Fitting an antibody to a helical patch on a DUF1330 protein

A surface that mixes exposed nonpolar side chains with charged ones poses a double problem: a binder must cover the greasy parts without stripping water from polar groups it cannot pair with. The site here, on a bacterial DUF1330 domain-containing protein, was such a surface, built mostly from helices and a short loop. The binder was an antibody Fv. All structures and binding outcomes described here were computed, and none was measured.

Target sequence: MSAYIIADTHITNPQIYDEYKRQVAPLIAKFGGRFLVRGGHHELLEGSLPVQRLVVIEFPSMQVLKDWYHSPEYAPLLAMRQPAATDHLIAVEGC

Starting Fv: VH: QVQLQQSGAEVKKPGESLKISCEASGYTSTNLFIGWVRQMPGKGLEWMGIINVNKGNKRYSPPFQGQVTITADRSITTAYLEWSSLKASDTAMYYCARIQFLLGSGPADPWGQGTLVTVSS VL: DIQMTQSPDSLAVSLGERATINCESSQTVLLNILGKDNLAWYQQKPGQPPKLLISWASTRESGVPDRFSGSGSGTSFTLTISSLQAEDVAVYYCQQEFLGDLTFGQGTRLEIK

The two are predicted to dock like this:
């Protein structure tokens, strides 16, 4: 059962965030993840959902997603991302 | 302040098992990363691997993959380094250190006092 | 795979003189937050664990004397002791971190001439 990172990101330091993007992509791939949405254009169809930059990442399972997120490999990248952006990030099981 | 207390010196024979510990105190963060460093007599610092003590996720330096086992017990904020069968070449000082990932930088601070492991027949 | 090479392997300097230790990285491991590189320097005295002196290539840790300074960027870094004291006799290590792996230089032994 696939699992998904769904993130809303407001970039506050583009130079640092660009380096984060470059480094995190191969790490996500190494854990079996793939980007489904990476800052693509979005439109509000109904209601109120004040998102800025959406990221959706698919992983083979919730366990693999958590293994990536909590890995020592990701820890320095997480510490790079957090001061360079305001993030809201959840992990969701798929169908 | 975070402090790291390691278990005492060990004198062992080849083929014996050993588990040494690194207990963290003064820790208030939700994630604690502990790394292990070997220093053979008269030699430099060798990175062995790292563990997320709170979650158990770990990574070994390639030369040490399959040579040692790194584990943790988050209930007592303790990391462990374990050998199933010691060799004379395992004779060394072993340090633990907290890896502080701050703004993407990962220096080791603080360090434990070290555990001297002597393996001889 | 990062390799860190220090030079010289050993160094003898007279008391009060300037000591310079170099560290060369095989590749840039840049995080340019605040214009600084991901490089640390450690001091290890006999029988003691290493002590963090410098982080971010040039940021002196609390309690480290002003005579210690770090500089450099990219792949080339320097630790300088502006006026050597007797208590500065030690082995010095540089270190970078990449994706949870730490890499240390081979060490530079500093002695009084």
């Amino acid at each position: 059962m696939s699992a998904y990172i769904i993130a809303d990101t407001h970039i506050t330091n583009p130079q640092i965030y660009d380096e984060y993007k470059r480094q995190v992509a191969p790490l996500i791939a190494k854990f079996g993840g793939r980007f489904l949405v990476r800052g693509g254009h979005h439109e509000l169809l109904e209601g109120s959902l004040p998102v800025q930059r959406l990221v959706v990442i698919e992983f083979p399972s919730m366990q693999v997603l958590k293994d990536w997120y909590h890995s020592p490999e990701y820890a320095p990248l997480l510490a790079m991302r957090q001061p360079a952006a305001t993030d809201h990030l959840i992990a969701v099981e798929g169908c | 302040q975070v402090q790291l207390q390691q278990s005492g010196a060990e004198v062992k024979k080849p083929g014996e098992s050993l588990k040494i510990s690194c207990e963290a105190s003064g820790y208030t963060s939700t994630n604690l990363f502990i790394g292990w460093v070997r220093q053979m007599p008269g030699k430099g610092l060798e990175w062995m691997g790292i563990i997320n003590v709170n979650k158990g996720n770990k990574r070994y330096s390639p030369p040490f993959q399959g040579q040692v086992t790194i584990t943790a017990d988050r209930s007592i904020t303790t990391a462990y380094l374990e050998w199933s069968s010691l060799k004379a070449s395992d004779t060394a000082m072993y340090y633990c250190a907290r890896i502080q990932f701050l703004l993407g930088s990962g220096p080791a601070d603080p360090w434990g006092q070290g555990t001297l492991v002597t393996v001889s027949s | 795979d990062i390799q860190m090479t220090q030079s010289p392997d050993s160094l003898a300097v007279s008391l009060g003189e300037r000591a310079t230790i170099n560290c060369e990285s095989s590749q840039t491991v840049l995080l340019n937050i605040l214009g600084k590189d991901n490089l640390a320097w450690y001091q290890q005295k006999p029988g003691q664990p290493p002590k963090l002196l410098i982080s971010w290539a040039s940021t002196r840790e609390s309690g480290v004397p002003d005579r210690f300074s770090g500089s450099g960027s990219g792949t080339s870094f320097t630790l300088t002791i502006s006026s050597l004291q007797a208590e500065d006799v030690a082995v010095y290590y540089c270190q970078q971190e990449f994706l949870g792996d730490l890499t240390f230089g081979q060490g530079t032994r500093l002695e009084i001439k």

Numbering runs sequentially along each chain. Binder residues are labelled VH or VL, and unlabelled residues belong to the target. In the starting model, VH CDR2 lay along Asp67, His70, Pro72 and Glu73, both CDR3 loops met Pro76, and VL CDR1 reached Ile16 and Met80. Each mutant was made from the current lead, initially this design, and compared with it.

The first mutant carried VH Asn57Tyr. This CDR2 asparagine had hydrogen-bonded to the backbone of Asp67 and rested against His70. The interface was predicted to bind far worse, and no reliable pose emerged. A long aromatic side chain probably could not reproduce a short polar contact so close to the target's backbone.

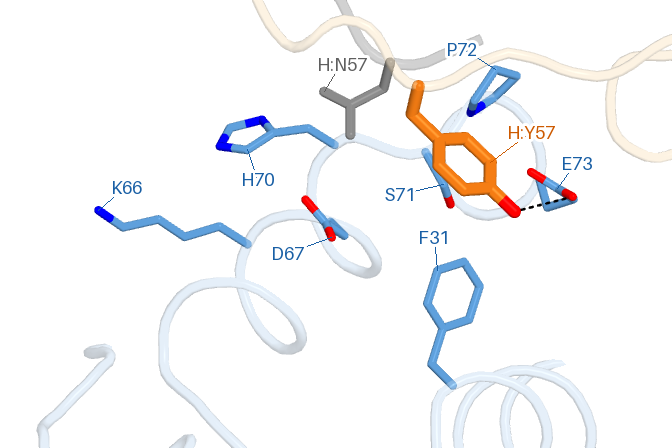
VH Asn57Tyr near target Asp67, His70 and Pro72, with the old side chain in gray, the new one in orange and target residues in blue. Dashes in these pictures mark polar contacts in a single prediction; the text goes by what most predictions agree on, which may be fewer bonds.

VL Gly100Glu replaced a CDR3 glycine that grazed Pro72, Glu73 and Pro76. Predicted affinity stood far below that of the current lead. The mutant could not be placed with confidence, but a glutamate here would plausibly crowd the prolines and bring negative charge toward Glu73.

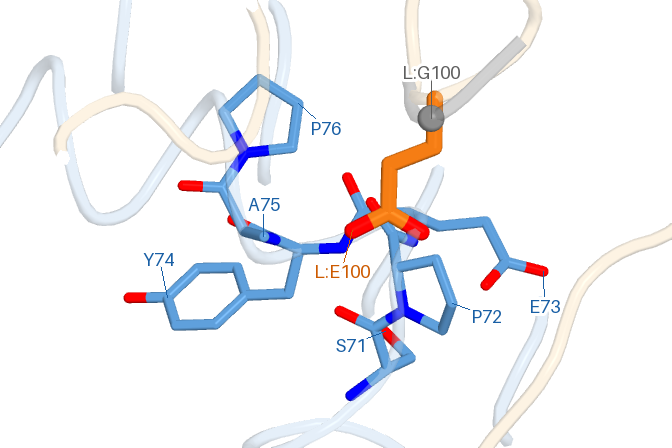
VL Gly100Glu laid onto the earlier design's pose, near target Pro72, Glu73 and Pro76.

VH Asn57Gly removed the side chain that met Asp67 and His70. The edit seemed unfavorable to predicted binding. Glycine only brushed Pro72, and although VL Leu30 gained contacts with Gln23 and Met80, these apparently did not repay the lost hydrogen bond and packing. With both a larger and a smaller residue faring worse, asparagine looked well matched.

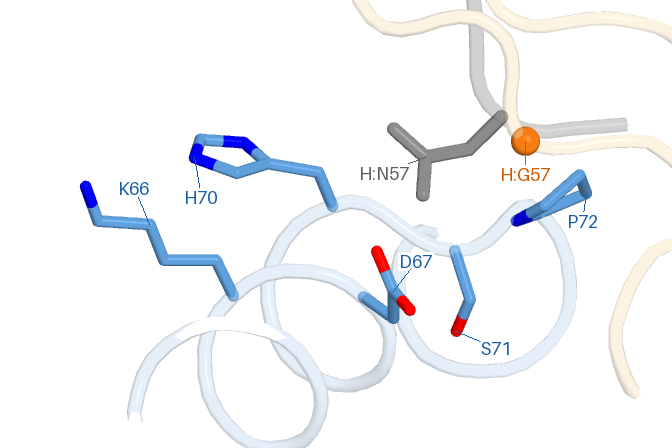
VH Asn57Gly near target Asp67, His70 and Pro72.

The next mutant combined VL Asn32Gln, Glu97Phe and Gly100Pro. VL Asn32 had no lasting target contact, VL Glu97 lay against Pro76, and VL Gly100 skimmed Pro72, Glu73 and Pro76. The modelled interaction was greatly weakened. There was no dependable pose, and the loss could not be assigned to one edit.

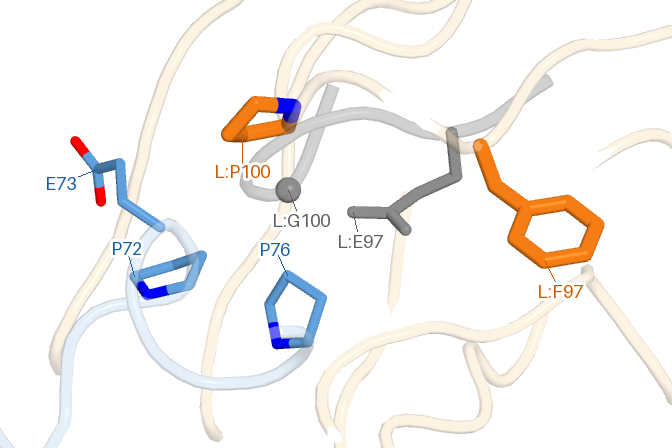
VL Gly100Pro and Glu97Phe laid onto the earlier design's pose, near target Pro72, Glu73 and Pro76.

VH Phe33Leu, Asn57Arg and Phe101Ile were then made together. VH Phe33 had covered Pro72 and Ala75, VH Phe101 had covered Ala75 and Pro76, and VH Asn57 had met Asp67 and His70. The predicted outcome was a large loss of binding, again with no trustworthy pose. Removing both rings while lengthening the polar residue may have disturbed several supports at once.

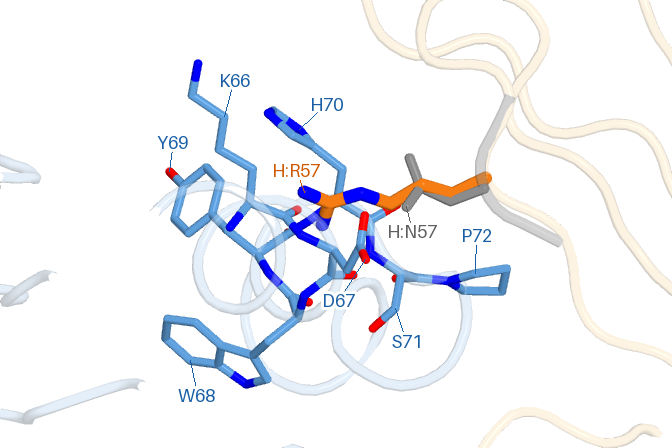
VH Asn57Arg laid onto the earlier design's pose, near target Asp67, His70 and Pro72.

VL Glu97Phe was next made alone, replacing the glutamate beside Pro76. It was a major setback for predicted binding, and the complex had no well-defined arrangement. Aromatic rings often stack well on proline, but this position may have lacked room. The edit could by itself have accounted for the result of the earlier VL triple mutant.

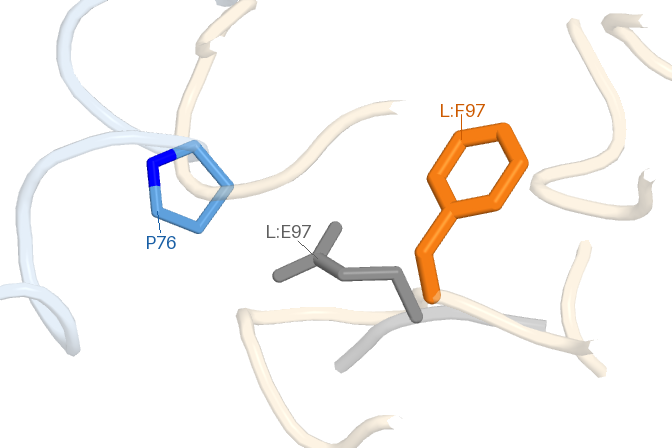
VL Glu97Phe laid onto the earlier design's pose, near target Pro76.

Another mutant joined VH Lys55Tyr, VH Leu102Ala and VL Asn32Ser. The lysine had leaned on His70, the leucine had only grazed Ala79, and the asparagine had no persistent contact. This interface was predicted to bind better, and the mutant became the current lead. VH Tyr55 still lay against His70, the other two positions remained peripheral, and VH Asn57 gained a hydrogen bond to Asp67. An aromatic ring is a plausible partner for histidine, but the gain belonged to the three edits jointly.

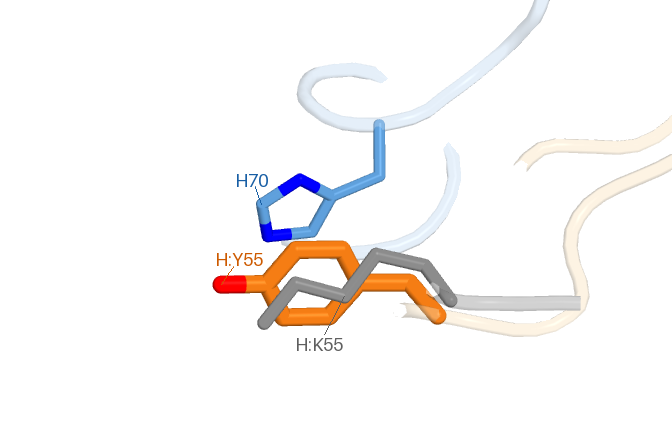
VH Lys55Tyr beside target His70.

VL Leu34Val shortened a CDR1 residue that touched Ile16 in the new lead. Computed affinity stood about level with that of the current lead, which was retained. Valine kept the Ile16 contact and also met Gln15, suggesting that either aliphatic side chain could serve at this edge.

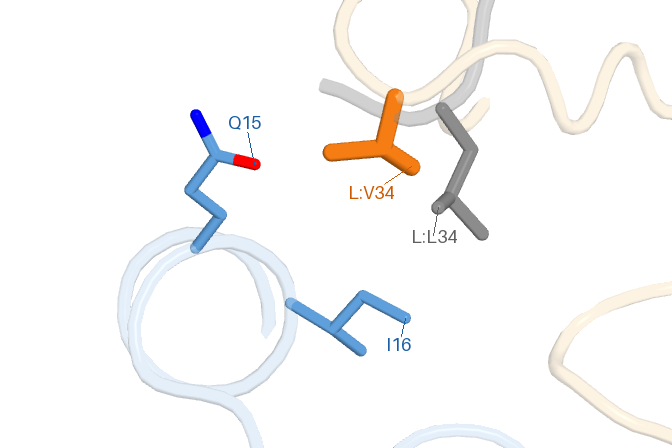
VL Leu34Val beside target Gln15 and Ile16.

VL Leu99Ile moved the branch point of a CDR3 side chain that sat against Leu77. In the predictions, this seemed unfavorable to binding. Isoleucine met Glu73 instead, while in VL CDR1, Leu30 gained Gln23, Leu34 gained Glu19 and Ile33 lost Gln15. Trading a nonpolar partner for a charged one was a likely cost.

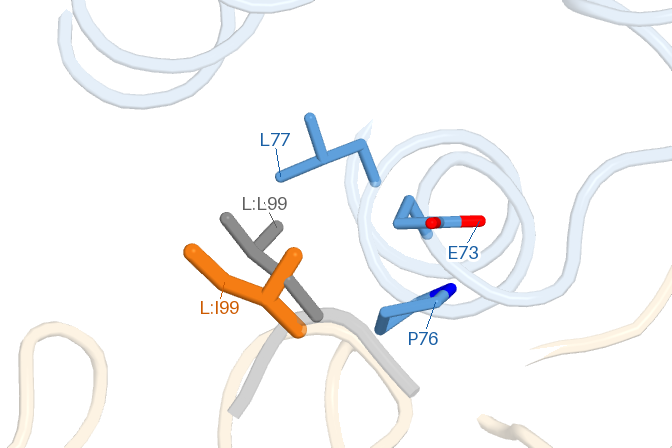
VL Leu99Ile near target Glu73, Pro76 and Leu77.

VH Tyr55Asp put a small acid in place of the ring against His70. The predicted interaction was sharply weakened. Aspartate still touched His70, and VL Ile33 gained Glu19, but VH Asn57 lost its hold on Asp67 and His70, and VH Arg59 left Pro72. The tyrosine may have helped seat the whole CDR2 loop, and an added negative charge may also have suited the neighborhood of Asp67 poorly.

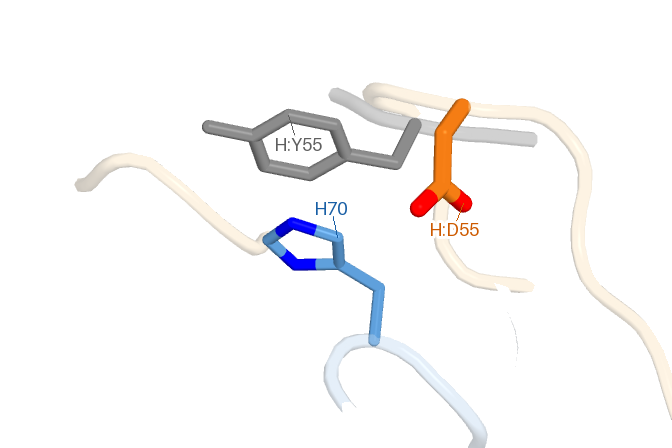
VH Tyr55Asp beside target His70.

VL Ile33Thr changed a CDR1 residue resting on Gln15. The computed outcome was no real change in binding, and the edit was not kept. Threonine hydrogen-bonded to Gln15 through its backbone, and both hydrogen-bonded to and lay against Glu19. VH Leu103 gained Ile16, while VH Asn57 lost its bond to Asp67. These changes may have cancelled, and exposed hydrogen bonds often add little because water competes for them.

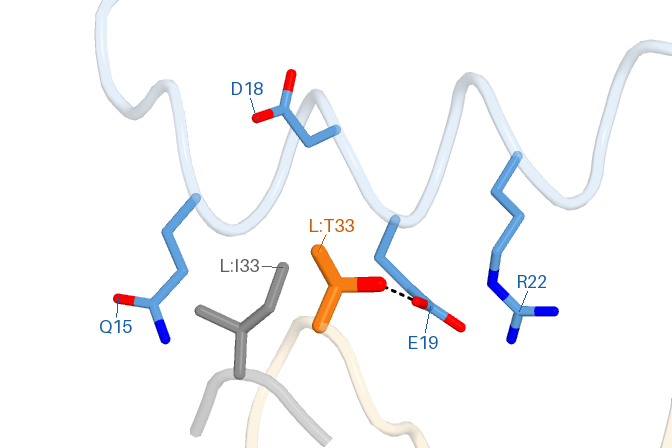
VL Ile33Thr near target Gln15 and Glu19, with the old binder laid onto the new pose.

VH Asn52Tyr replaced the CDR2 asparagine that hydrogen-bonded to the backbone of His70. It was predicted to be a severe setback for binding, and no credible pose was found. As at VH position 57, a bulky ring probably could not stand in for a compact amide.

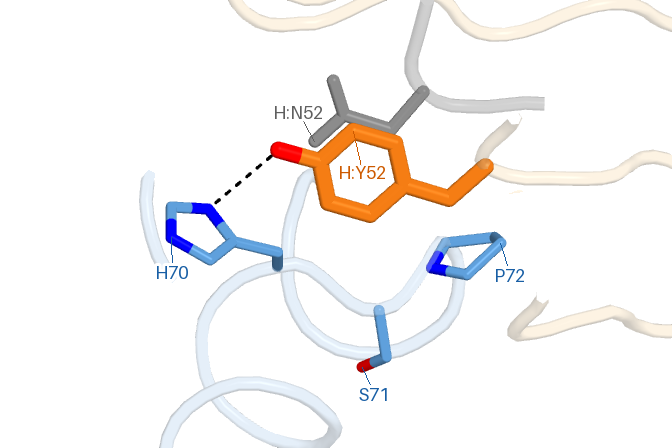
VH Asn52Tyr near target His70, Ser71 and Pro72.

VH Phe33Ile exchanged the CDR1 ring that spanned Ser71, Pro72 and Ala75 in the current lead. The modelled interface bound far worse. Isoleucine made no sustained target contact, and VL Glu97 lost Pro76. Hydrophobicity alone was apparently insufficient, and the reach and flat face of phenylalanine probably mattered.

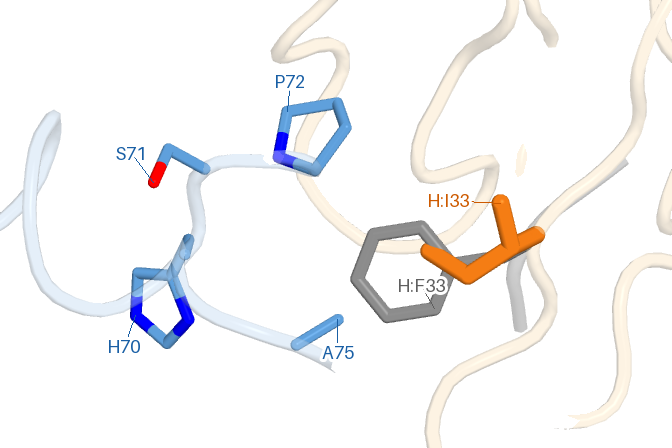
VH Phe33Ile near target Ser71, Pro72 and Ala75.

VL Leu99Tyr enlarged the residue against Leu77. Expected affinity stood below that of the current lead. Tyrosine kept Leu77 and added a hydrogen bond to Gln23, while VL Ile33 gained Glu19, so the contacts did not explain the loss. Taken with the isoleucine mutant, this suggested that leucine's particular shape mattered beyond simply reaching Leu77.

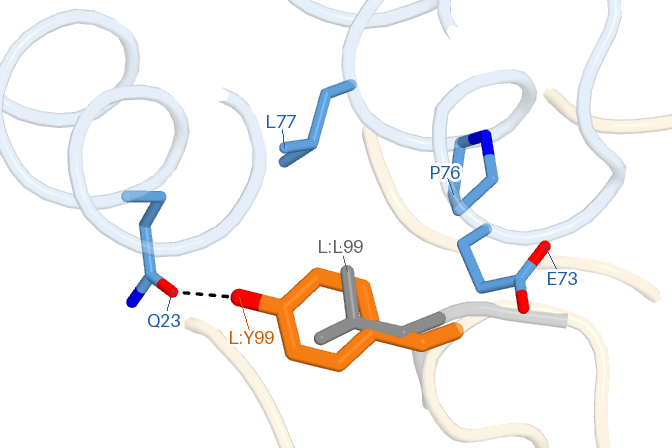
VL Leu99Tyr near target Gln23 and Leu77.

VH Asn31Lys lengthened a CDR1 residue that only brushed His70. It seemed favorable to predicted binding and was carried into the current lead. Lysine reached Leu78, probably using the hydrocarbon part of its side chain to cover the leucine while its charge stayed in water.

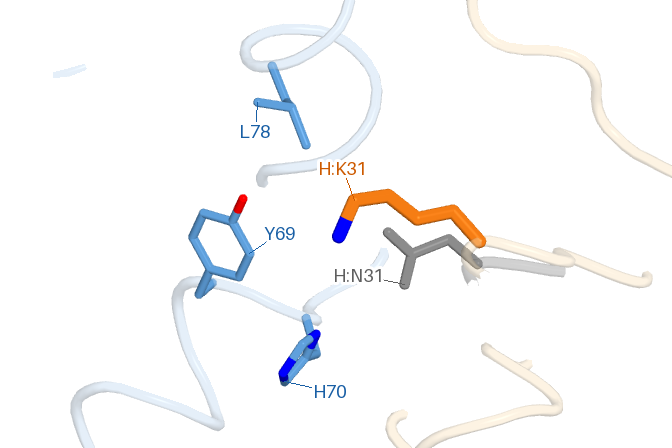
VH Asn31Lys near target Tyr69, His70 and Leu78.

VL Ile33Asp replaced an isoleucine that by now made only glancing contact with Gln15. The computed interaction was strengthened, and this mutant became the current lead. Aspartate had no stable target contact, so the contacts left the gain unexplained. Removing an exposed nonpolar group was not the whole answer, since threonine had been neutral in an earlier lead.

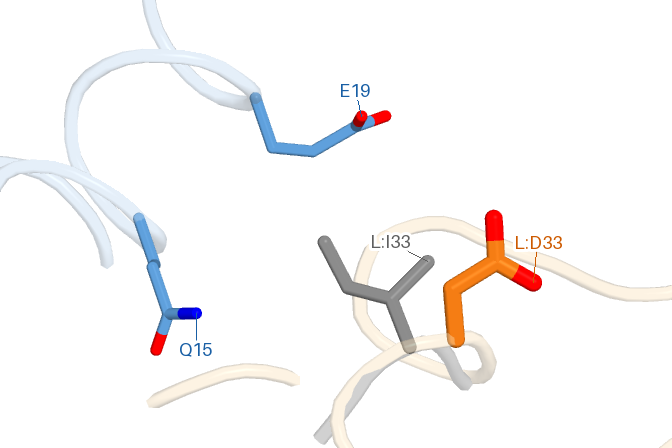
VL Ile33Asp near target Gln15 and Glu19.

VH Phe33Leu, VH Tyr55Pro and VL Leu30Ile came together in the next mutant. The old residues had respectively covered Pro72 and Ala75, rested on His70, and skimmed Glu19 and Gln23. The predicted outcome was a large loss of binding. VH Leu33 met Pro72 and Pro76, VH Pro55 still touched His70, and VL Ile30 grazed Arg22. Despite some new contacts elsewhere, VH Arg59 lost Pro72, and VH Leu103 lost Ile16 and Met80. The interface seemed to have shifted, though no single edit could be blamed.

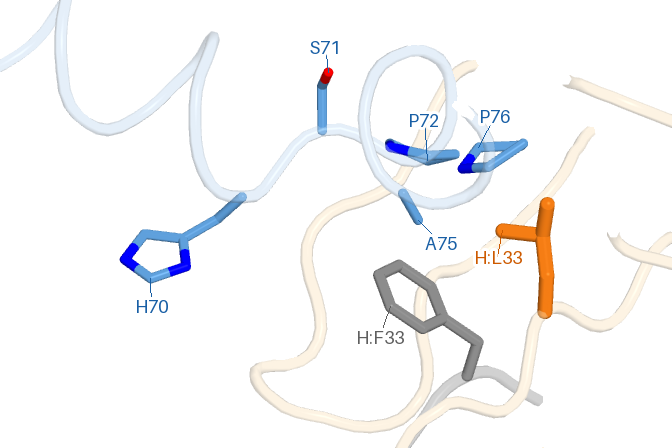
VH Phe33Leu near target Pro72, Ala75 and Pro76.

VH Tyr55Phe, VH Phe101Ile and VL Leu99His altered the residues lying on His70, on Ala75 and Pro76, and on Leu77, respectively. Together they were a major setback for predicted binding. VH Phe55 kept His70, VH Ile101 kept only Ala75, and VL His99 left Leu77 for Glu73 and a hydrogen bond to Gln23. VL Glu97 also lost Pro76, although VH Gly104 formed a backbone hydrogen bond with it. Poorer nonpolar cover of Pro76 and Leu77 was a plausible cause, but the edits were not separated.

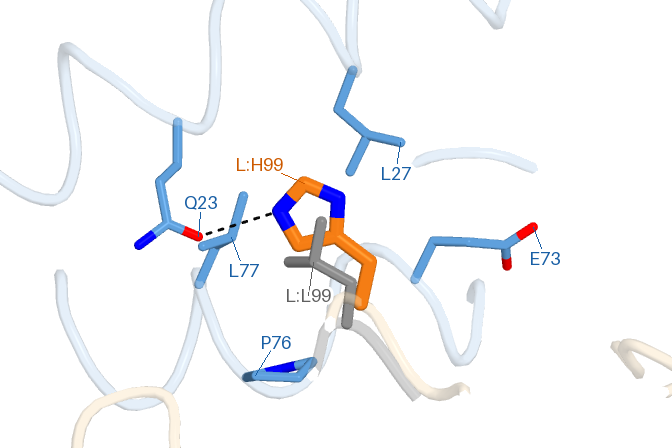
VL Leu99His near target Gln23, Glu73 and Leu77.

The best design overall carried VH Asn31Lys, Lys55Tyr and Leu102Ala with VL Asn32Ser and Ile33Asp. It was predicted to bind far better than the starting Fv, with a confidently modelled interface.

Final Fv: VH: QVQLQQSGAEVKKPGESLKISCEASGYTSTKLFIGWVRQMPGKGLEWMGIINVNYGNKRYSPPFQGQVTITADRSITTAYLEWSSLKASDTAMYYCARIQFALGSGPADPWGQGTLVTVSS VL: DIQMTQSPDSLAVSLGERATINCESSQTVLLSDLGKDNLAWYQQKPGQPPKLLISWASTRESGVPDRFSGSGSGTSFTLTISSLQAEDVAVYYCQQEFLGDLTFGQGTRLEIK

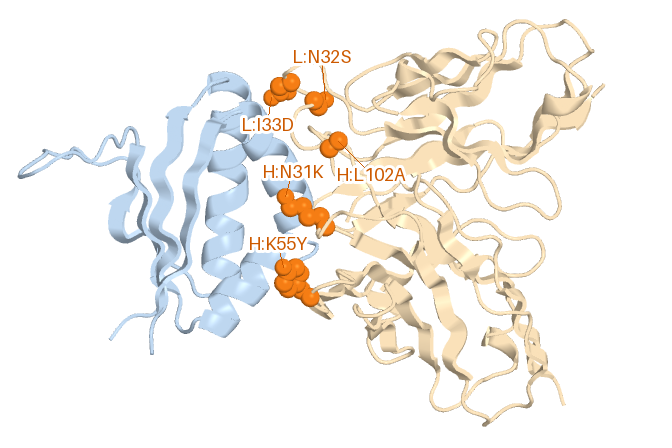
The final complex, with the target in pale blue, the binder in pale orange and side chains that differ from the start as orange spheres.

For this target, the predictions favored close-fitting cover from Pro72 to Leu77: phenylalanine at VH 33 over Pro72 and Ala75, and leucine at VL 99 against Leu77. VH Phe101 also covered Ala75 and Pro76, though it was never changed alone. Along Asp67 and His70, they favored compact hydrogen-bonding asparagines at VH 52 and 57, with tyrosine preferred to aspartate at VH 55. The best design also retained VH Ile50 on Pro72, VH Leu103 on Ile16 and Met80, and a salt bridge from VH Arg59 to Glu73 despite nearby Lys30, none of them tested directly.

The predicted gains from single edits came at the rim, from lysine at VH 31 and aspartate at VL 33, while VL 34 accepted leucine or valine. The predictions argued against bulky rings at VH 52, VH 57 and VL 97, against glycine at VH 57, against glutamate in place of VL Gly100, and against reshaping the central nonpolar side chains, even when a new hydrogen bond came with the change.